Scientist: The target is glutaredoxin: MKQALVYSNGSQECERAKMVLEACGQEVREFLLGADFSDRQFRAEFGSEAEYPQVAIGLNHRGTLKETLKFMSDTGMFV

The starting nanobody is: DVQLQASGGGSVQAGGSLRLSCVASQNISDMFVLGWYRQVPGSQRERVALIVDDIALYAGSVEGRFTISRDNAKNSIYLQMNNLKPEDSAVYYCRARDGRSYWGQGTQVTVSS

Backbone model:
């Protein structure tokens, strides 16, 4: 079992991401904008054009929800 | 509440194919995650396939053999199962999620060697 970290701004898309990742068998931990990090920190880490949410699985950043699902599909990491 | 009706199960020999269907009582375009699960007696229900928009995910044991799809016009979710193996024998359940979770009643798949 791997832990998924979701960098969230509280939007509906971020809530959907948590639900989807849980459905994929991930234990989800949410980092919330304003509470756990700032937008400046987000942009420094993920780039000026990065969109919410950003997902990491284990110790590896995977990107947006769509990018993460594509990665899981391509590598067969779905459990 | 959304009601899901699963069908298409049956008995086949190994190497055969089946197509499972799941019809929803309400518009499935409003659901965020659609999927198929399976359970053998004495085991936990396991994830088989999920679909989110146009992205399908498969358990490693079925990848390349099973295909999940959706037809929003028919309010239906499908699982095409090819090259079936005895270990695929189980009750298959469809699931739809919109924040709440809805389950079909199950359809039995039996694959003989």
């Amino acid at each position: 079992m791997k832990q998924a970290l979701v960098y969230s701004n509280g939007s509906q898309e971020c809530e959907r991401a948590k639900m989807v990742l849980e459905a994929c068998g991930q234990e989800v931990r949410e980092f919330l904008l304003g509470a756990d990090f700032s937008d400046r920190q987000f942009r420094a880490e993920f780039g000026s054009e990065a969109e919410y949410p950003q997902v990491a699985i284990g110790l590896n950043h995977r990107g947006t929800l769509k990018e993460t699902l594509k990665f899981m599909s391509d590598t067969g990491m779905f459990v | 509440d959304v009601q899901l009706q699963a069908s298409g199960g049956g008995s086949v020999q190994a190497g055969g194919s089946l197509r499972l269907s799941c019809v929803a009582s309400q518009n499935i375009s409003d659901m965020f995650v659609l999927g198929w699960y399976r359970q053998v007696p004495g085991s936990q229900r396991e994830r088989v396939a999920l679909i989110v928009d146009d992205i399908a995910l498969y358990a490693g044991s079925v990848e390349g053999r099973f295909t999940i799809s959706r037809d929003n016009a028919k309010n239906s979710i499908y699982l095409q199962m090819n090259n079936l193996k005895p270990e695929d024998s189980a009750v298959y359940y469809c699931r739809a999620r919109d924040g709440r979770s809805y389950w079909g009643q199950g359809t039995q798949v039996t694959v003989s060697s």

Where do they meet?

Colleague: On a mostly helical face of the target, where Met19, Val20, Ala23, Cys24, Leu69 and Phe78 form a largely nonpolar surface bordered by charged residues. The binder covers it with its three CDR loops and framework Arg47, numbered sequentially along the chain. Every structure and binding outcome here is a prediction, with nothing measured.

Scientist: What does Asp98Leu do in the binder's CDR3?

Colleague: Predicted binding is reduced. Asp98 only grazes the target's Met19, yet with leucine no reliable pose emerges. So faint a contact doesn't explain the loss.

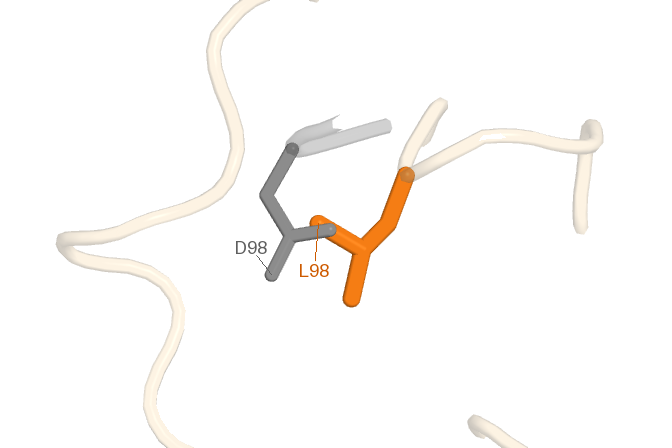
Asp98Leu has no target residue near enough to draw; close-ups show old side chains in gray, new ones in orange and target residues in blue. The close-ups each come from a single predicted structure, whose polar contacts are dashed; a bond that most other predictions lack is treated as absent in the text.

Scientist: And Leu57Trp, in CDR2?

Colleague: It is a poorer predicted binder. Leu57 rests against the target's Met72, Ser73 and Phe78, while tryptophan leaves the placement uncertain. Its double ring may be too bulky.

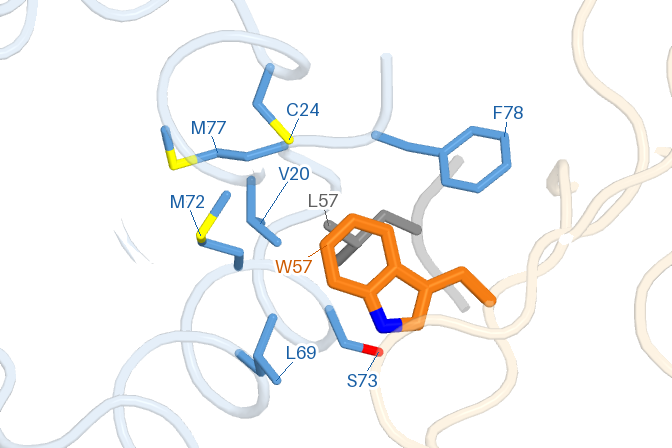
Leu57Trp with target Met72, Ser73 and Phe78.

Scientist: What about Arg97Leu in CDR3?

Colleague: Predicted binding is improved, and this variant becomes the incumbent. Both side chains lie against the target's Met19, so the gain may come from removing a long, positively charged group beside a nonpolar one.

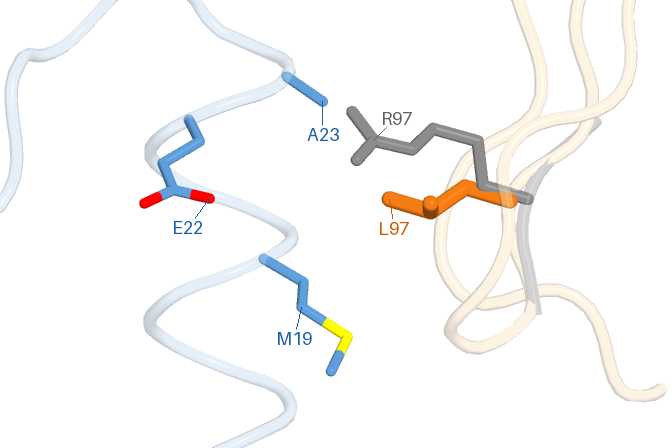
Arg97Leu with target Met19, Glu22 and Ala23.

Scientist: Suppose that position then takes Leu97Glu.

Colleague: Predicted binding is essentially unchanged, so Leu97 stays. Glutamate just brushes the target's Met19 and Ala23 but does about as well. That suggests losing arginine matters more than leucine's packing.

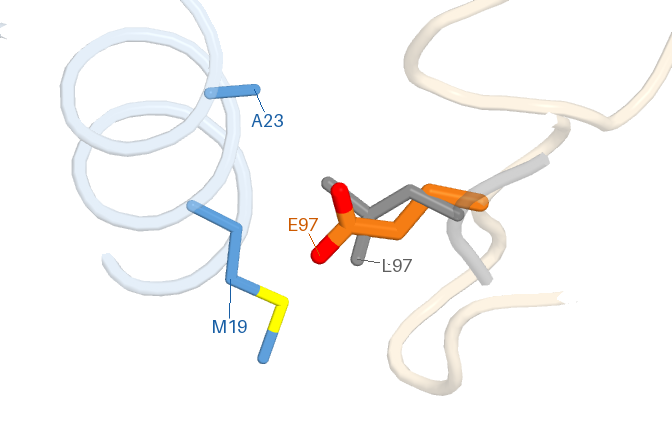
Leu97Glu with target Met19 and Ala23.

Scientist: Back in CDR2, how does Leu57Tyr fare?

Colleague: The modelled interaction gets stronger, making this the incumbent. Leucine touches the target's Leu69, Ser73 and Phe78; tyrosine lies against Phe78 and Val79, and the binder shifts. Its Arg47 gains hydrogen bonds to the backbone of target Met77 and Phe78, and its Phe32 trades Met19 for Leu69. Binder Leu50 and Val52 let go of Cys24 and Leu69, respectively. The benefit may belong to the whole rearrangement.

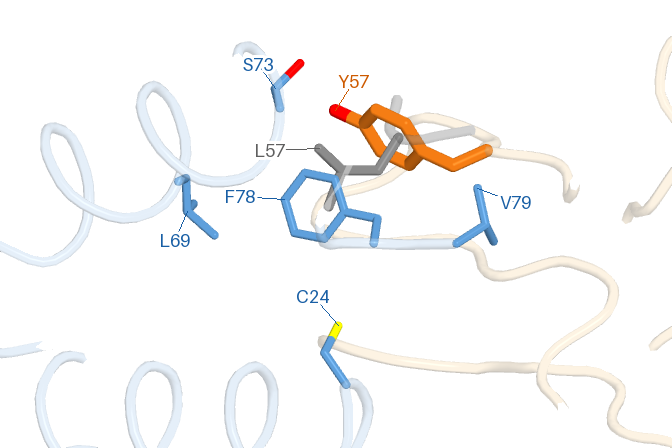
Leu57Tyr with target Leu69, Ser73, Phe78 and Val79.

Scientist: What follows from Phe32Trp in CDR1?

Colleague: It is computed to be unfavorable. Tryptophan keeps phenylalanine's contacts with the target's Arg16 and Leu69 and adds Val20 and Leu65. Touching more is no guarantee of a better fit, and these contacts don't account for the decline.

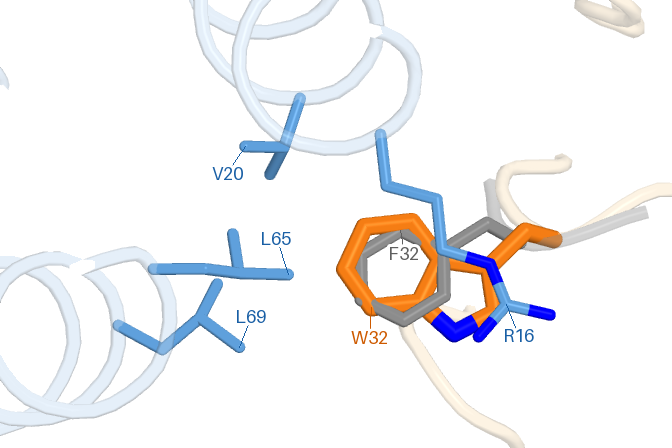
Phe32Trp with target Arg16, Val20, Leu65 and Leu69.

Scientist: And Arg95His, at the base of CDR3?

Colleague: Predicted binding is sharply reduced. Arg95 forms a salt bridge with the target's Glu22, and the variant has no dependable pose. Histidine is shorter and mostly neutral, so it probably cannot maintain that pairing.

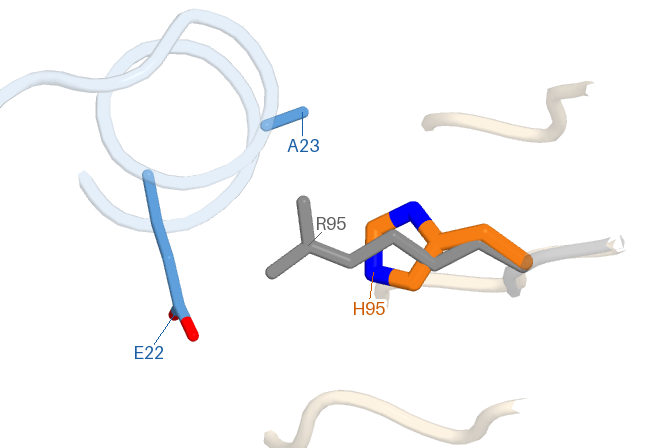
Arg95His laid onto the earlier pose, with target Glu22 and Ala23.

Scientist: What happens with Tyr58Trp in CDR2?

Colleague: The modelled interaction gets weaker. Either ring only skims the target's Val79, so the larger one adds no real packing, and the cause of the loss is unclear.

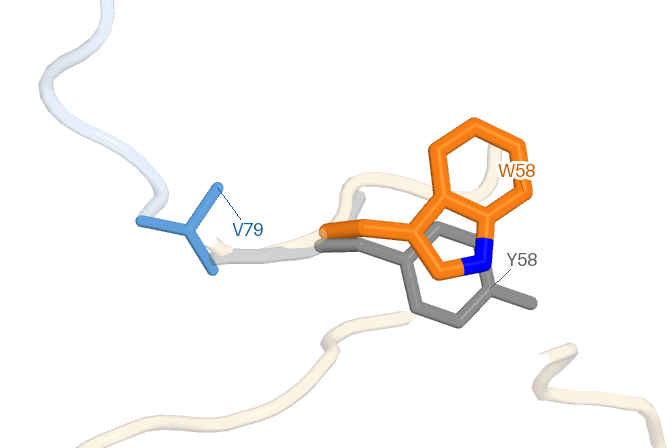
Tyr58Trp with target Val79.

Scientist: How about Leu50Gln, earlier in that loop?

Colleague: That gives a much poorer predicted binder. Leu50 sits against the target's Phe78, whereas the glutamine variant cannot be placed with confidence. A polar amide is probably costly to bury against that aromatic ring.

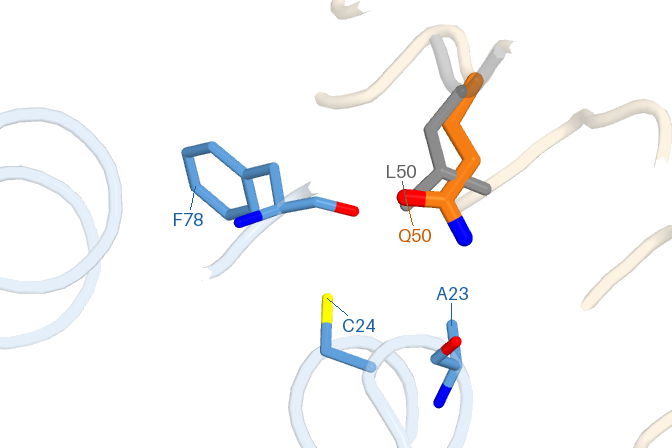
Leu50Gln laid onto the earlier pose, with target Ala23, Cys24 and Phe78.

Scientist: What does Tyr57Trp do to this incumbent?

Colleague: It is computed to be strongly unfavorable. Tyrosine's fit against the target's Phe78 and Val79 gives way to an uncertain pose. Tryptophan fares badly here in both backgrounds, consistent with limited room.

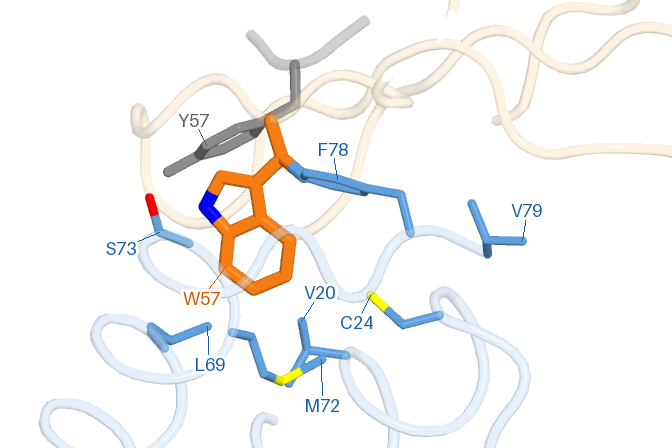
Tyr57Trp with target Leu69, Ser73, Phe78 and Val79.

Scientist: And Tyr57Phe?

Colleague: Predicted binding is greatly reduced, again without a trustworthy pose. Only the hydroxyl is removed, so a ring alone seems insufficient beside the target's Phe78 and Val79. No hydrogen bond from that hydroxyl is evident, leaving its role unexplained.

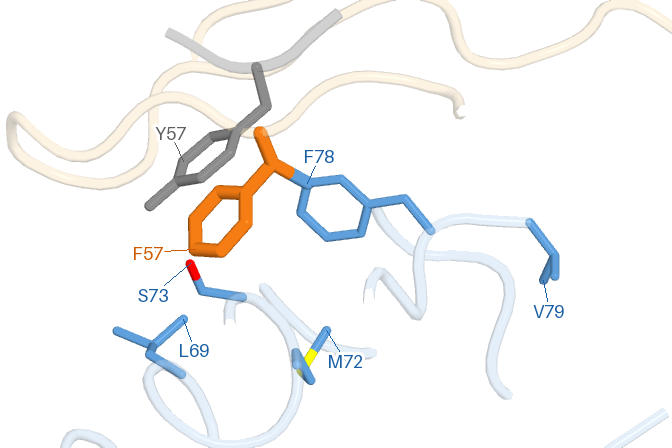
Tyr57Phe with target Ser73, Phe78 and Val79.

Scientist: What about Val52Met, also in CDR2?

Colleague: The modelled interaction gets far weaker. Valine nestles against the target's Val20 and Phe78, and with methionine no convincing arrangement appears. Both are nonpolar, so the extra length or flexibility is the likelier problem.

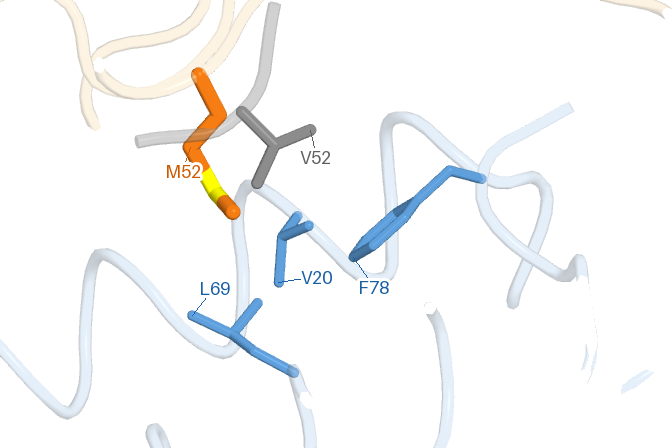
Val52Met laid onto the earlier pose, with target Val20, Leu69 and Phe78.

Scientist: How does Tyr57Ala + Ala59Leu + Arg95Phe compare?

Colleague: It is a poorer predicted binder. Ala57 keeps the target's Phe78 but loses Val79, which position 59 hardly touches before or after. Phe95 gives up the Glu22 salt bridge and merely grazes Ala23. Binder Arg47 also loses its hydrogen bond to Met77, and Leu97 leaves Glu22 and Ala23. No single edit can take the blame.

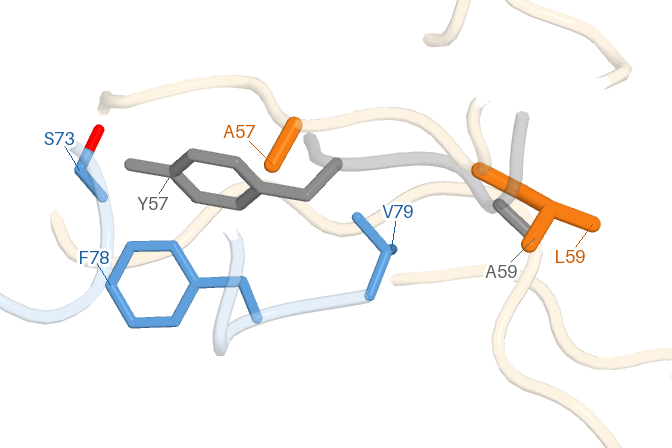
Tyr57Ala + Ala59Leu with target Ser73, Phe78 and Val79.

Scientist: And Tyr57Val alone?

Colleague: Predicted binding is much reduced. Valine touches the target's Ser73 and Phe78, leaving Val79, and the pose moves. Binder Phe32 swaps Leu69 for Met19, and Leu50 and Val52 regain Cys24 and Leu69, but Tyr37 and Arg47 lose hydrogen bonds to the backbone of target Ala23 and Cys24. Valine apparently cannot support the tyrosine arrangement.

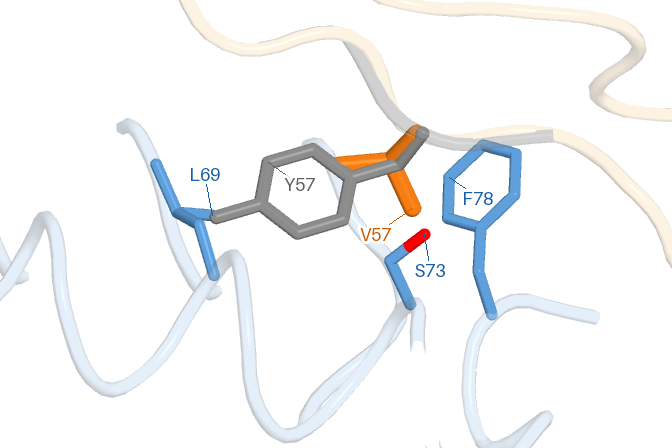
Tyr57Val with target Leu69, Ser73 and Phe78, the old binder laid onto the new pose.

Scientist: What comes of Phe32Leu + Leu50Gln + Tyr58Arg?

Colleague: The combination is computed to be highly unfavorable. It alters the residues meeting the target's Arg16, Leu69, Phe78 and, faintly, Val79, and no pose is well supported. Leu50Gln is damaging alone and could suffice, so we learn little about the others.

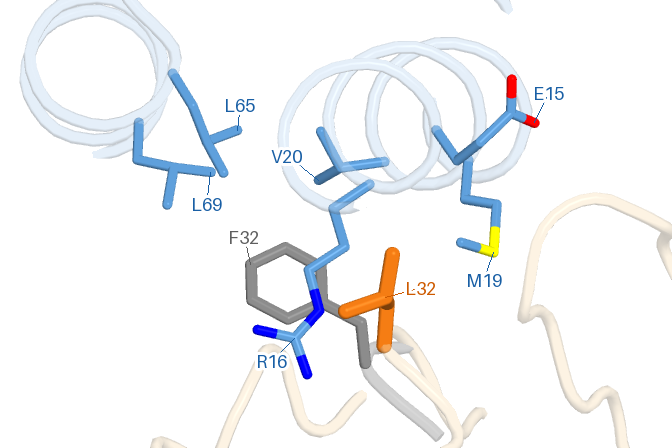
Phe32Leu from the combined variant, laid onto the earlier pose, with target Arg16 and Leu69.

Scientist: And Phe32Trp + Tyr57Leu + Gly99Arg?

Colleague: This is a better predicted binder and becomes the incumbent. Where Gly99 barely reaches the target's Met19, arginine forms a salt bridge with Glu15. Trp32 keeps Arg16 and trades Leu69 for Met19, while Leu57 lies on Ser73 and Phe78, away from Val79.

The pose shifts: binder Asp53 pairs with Arg16, and Leu50 and Val52 recover Cys24 and Leu69. Tyr37 loses its hydrogen bond to Ala23, and Arg47 those to Cys24 and Met77. The new charge pairs plausibly help, but no edit is isolated. Since Phe32Trp alone is unfavorable beside Tyr57, its effect may depend on the pose.

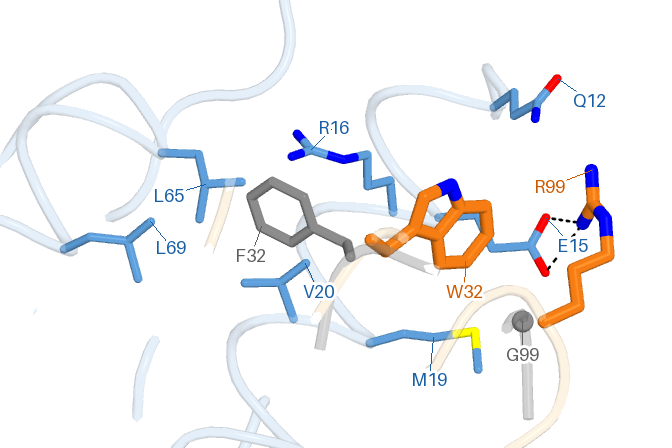
Phe32Trp + Gly99Arg with target Glu15, Arg16, Met19 and Leu69.

Scientist: From there, what about Leu50Arg + Tyr58Asn + Leu97Ile?

Colleague: Predicted binding is severely reduced, with no credible pose. In the incumbent, Leu50 covers the target's Cys24 and Phe78, Tyr58 skims Phe78, and Leu97 meets Met19. Burying a charge at position 50 is a plausible cause, echoing glutamine there, though the effects can't be separated.

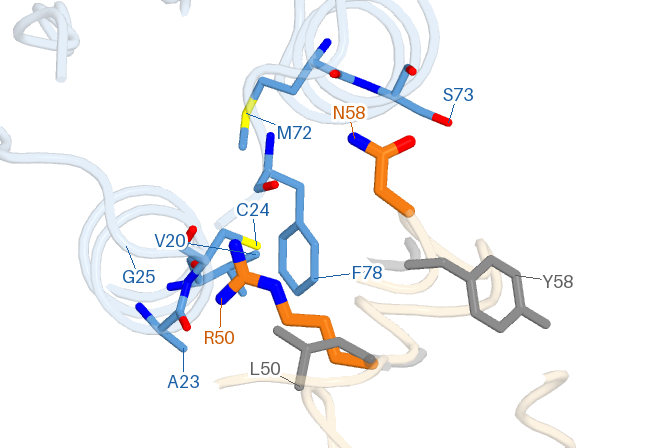
Leu50Arg + Tyr58Asn laid onto the earlier pose, with target Ala23, Cys24 and Phe78.

Scientist: And Val52Ile + Ile55Val + Leu57Lys?

Colleague: The modelled interaction gets much weaker. Ile52 keeps the target's Val20 but exchanges Leu69 for Phe78, and the shorter Val55 loses steady contact with Lys66 and Leu69. Lys57 stays on Phe78 and hydrogen-bonds to Ser73. As the binder shifts, its Trp32 leaves Met19 for Val20, Leu65 and Leu69, its Arg47 leaves Phe78, and its Leu50 leaves Cys24. The new hydrogen bond seemingly cannot offset the disturbed packing.

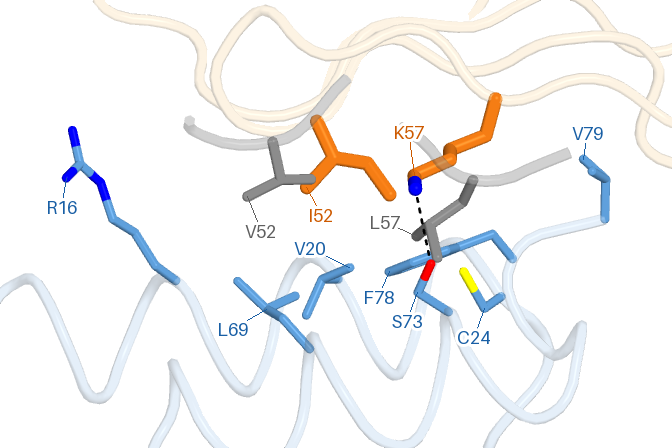
Leu57Lys + Val52Ile with target Val20, Leu69, Ser73 and Phe78.

Scientist: Which design comes out best overall?

Colleague: The one carrying Phe32Trp + Arg97Leu + Gly99Arg, with Leu57 restored. It is a far better predicted binder than the start, though its modelled interface is only moderately certain. Its sequence is: DVQLQASGGGSVQAGGSLRLSCVASQNISDMWVLGWYRQVPGSQRERVALIVDDIALYAGSVEGRFTISRDNAKNSIYLQMNNLKPEDSAVYYCRALDRRSYWGQGTQVTVSS

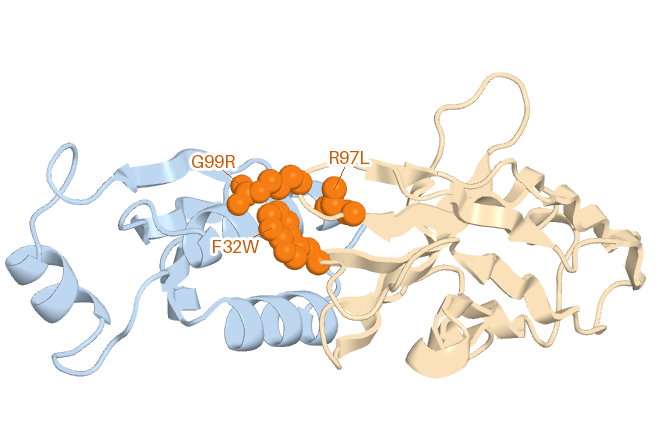
The whole final complex, with the target pale blue, the binder pale orange and side chains differing from the start as orange spheres.

Scientist: So what does this target want from a binder?

Colleague: The predictions favor a closely fitted nonpolar center. Binder Val33, Leu50, Val52, Ile55 and Leu57 cover the target's Val20, Ala23, Cys24, Leu69 and Phe78, with Trp32 and Leu97 against Met19. Framework Arg47 holds the target's tail, hydrogen-bonding to the Val79 backbone.

Around that center they favor complementary charges: binder Arg99, Asp53 and Asp54 pair with target Glu15, Arg16 and Lys66, respectively, although none is tested alone. Position 57 suits leucine or, in a shifted pose, tyrosine, and that pose also favors Arg95 opposite Glu22.

They argue against polar side chains at binder position 50, methionine at 52, arginine at 97, and tryptophan, phenylalanine or valine at 57. Even at the fringe, leucine at 98 and tryptophan at 58 lower predicted binding, so added hydrophobic bulk is no substitute for fit.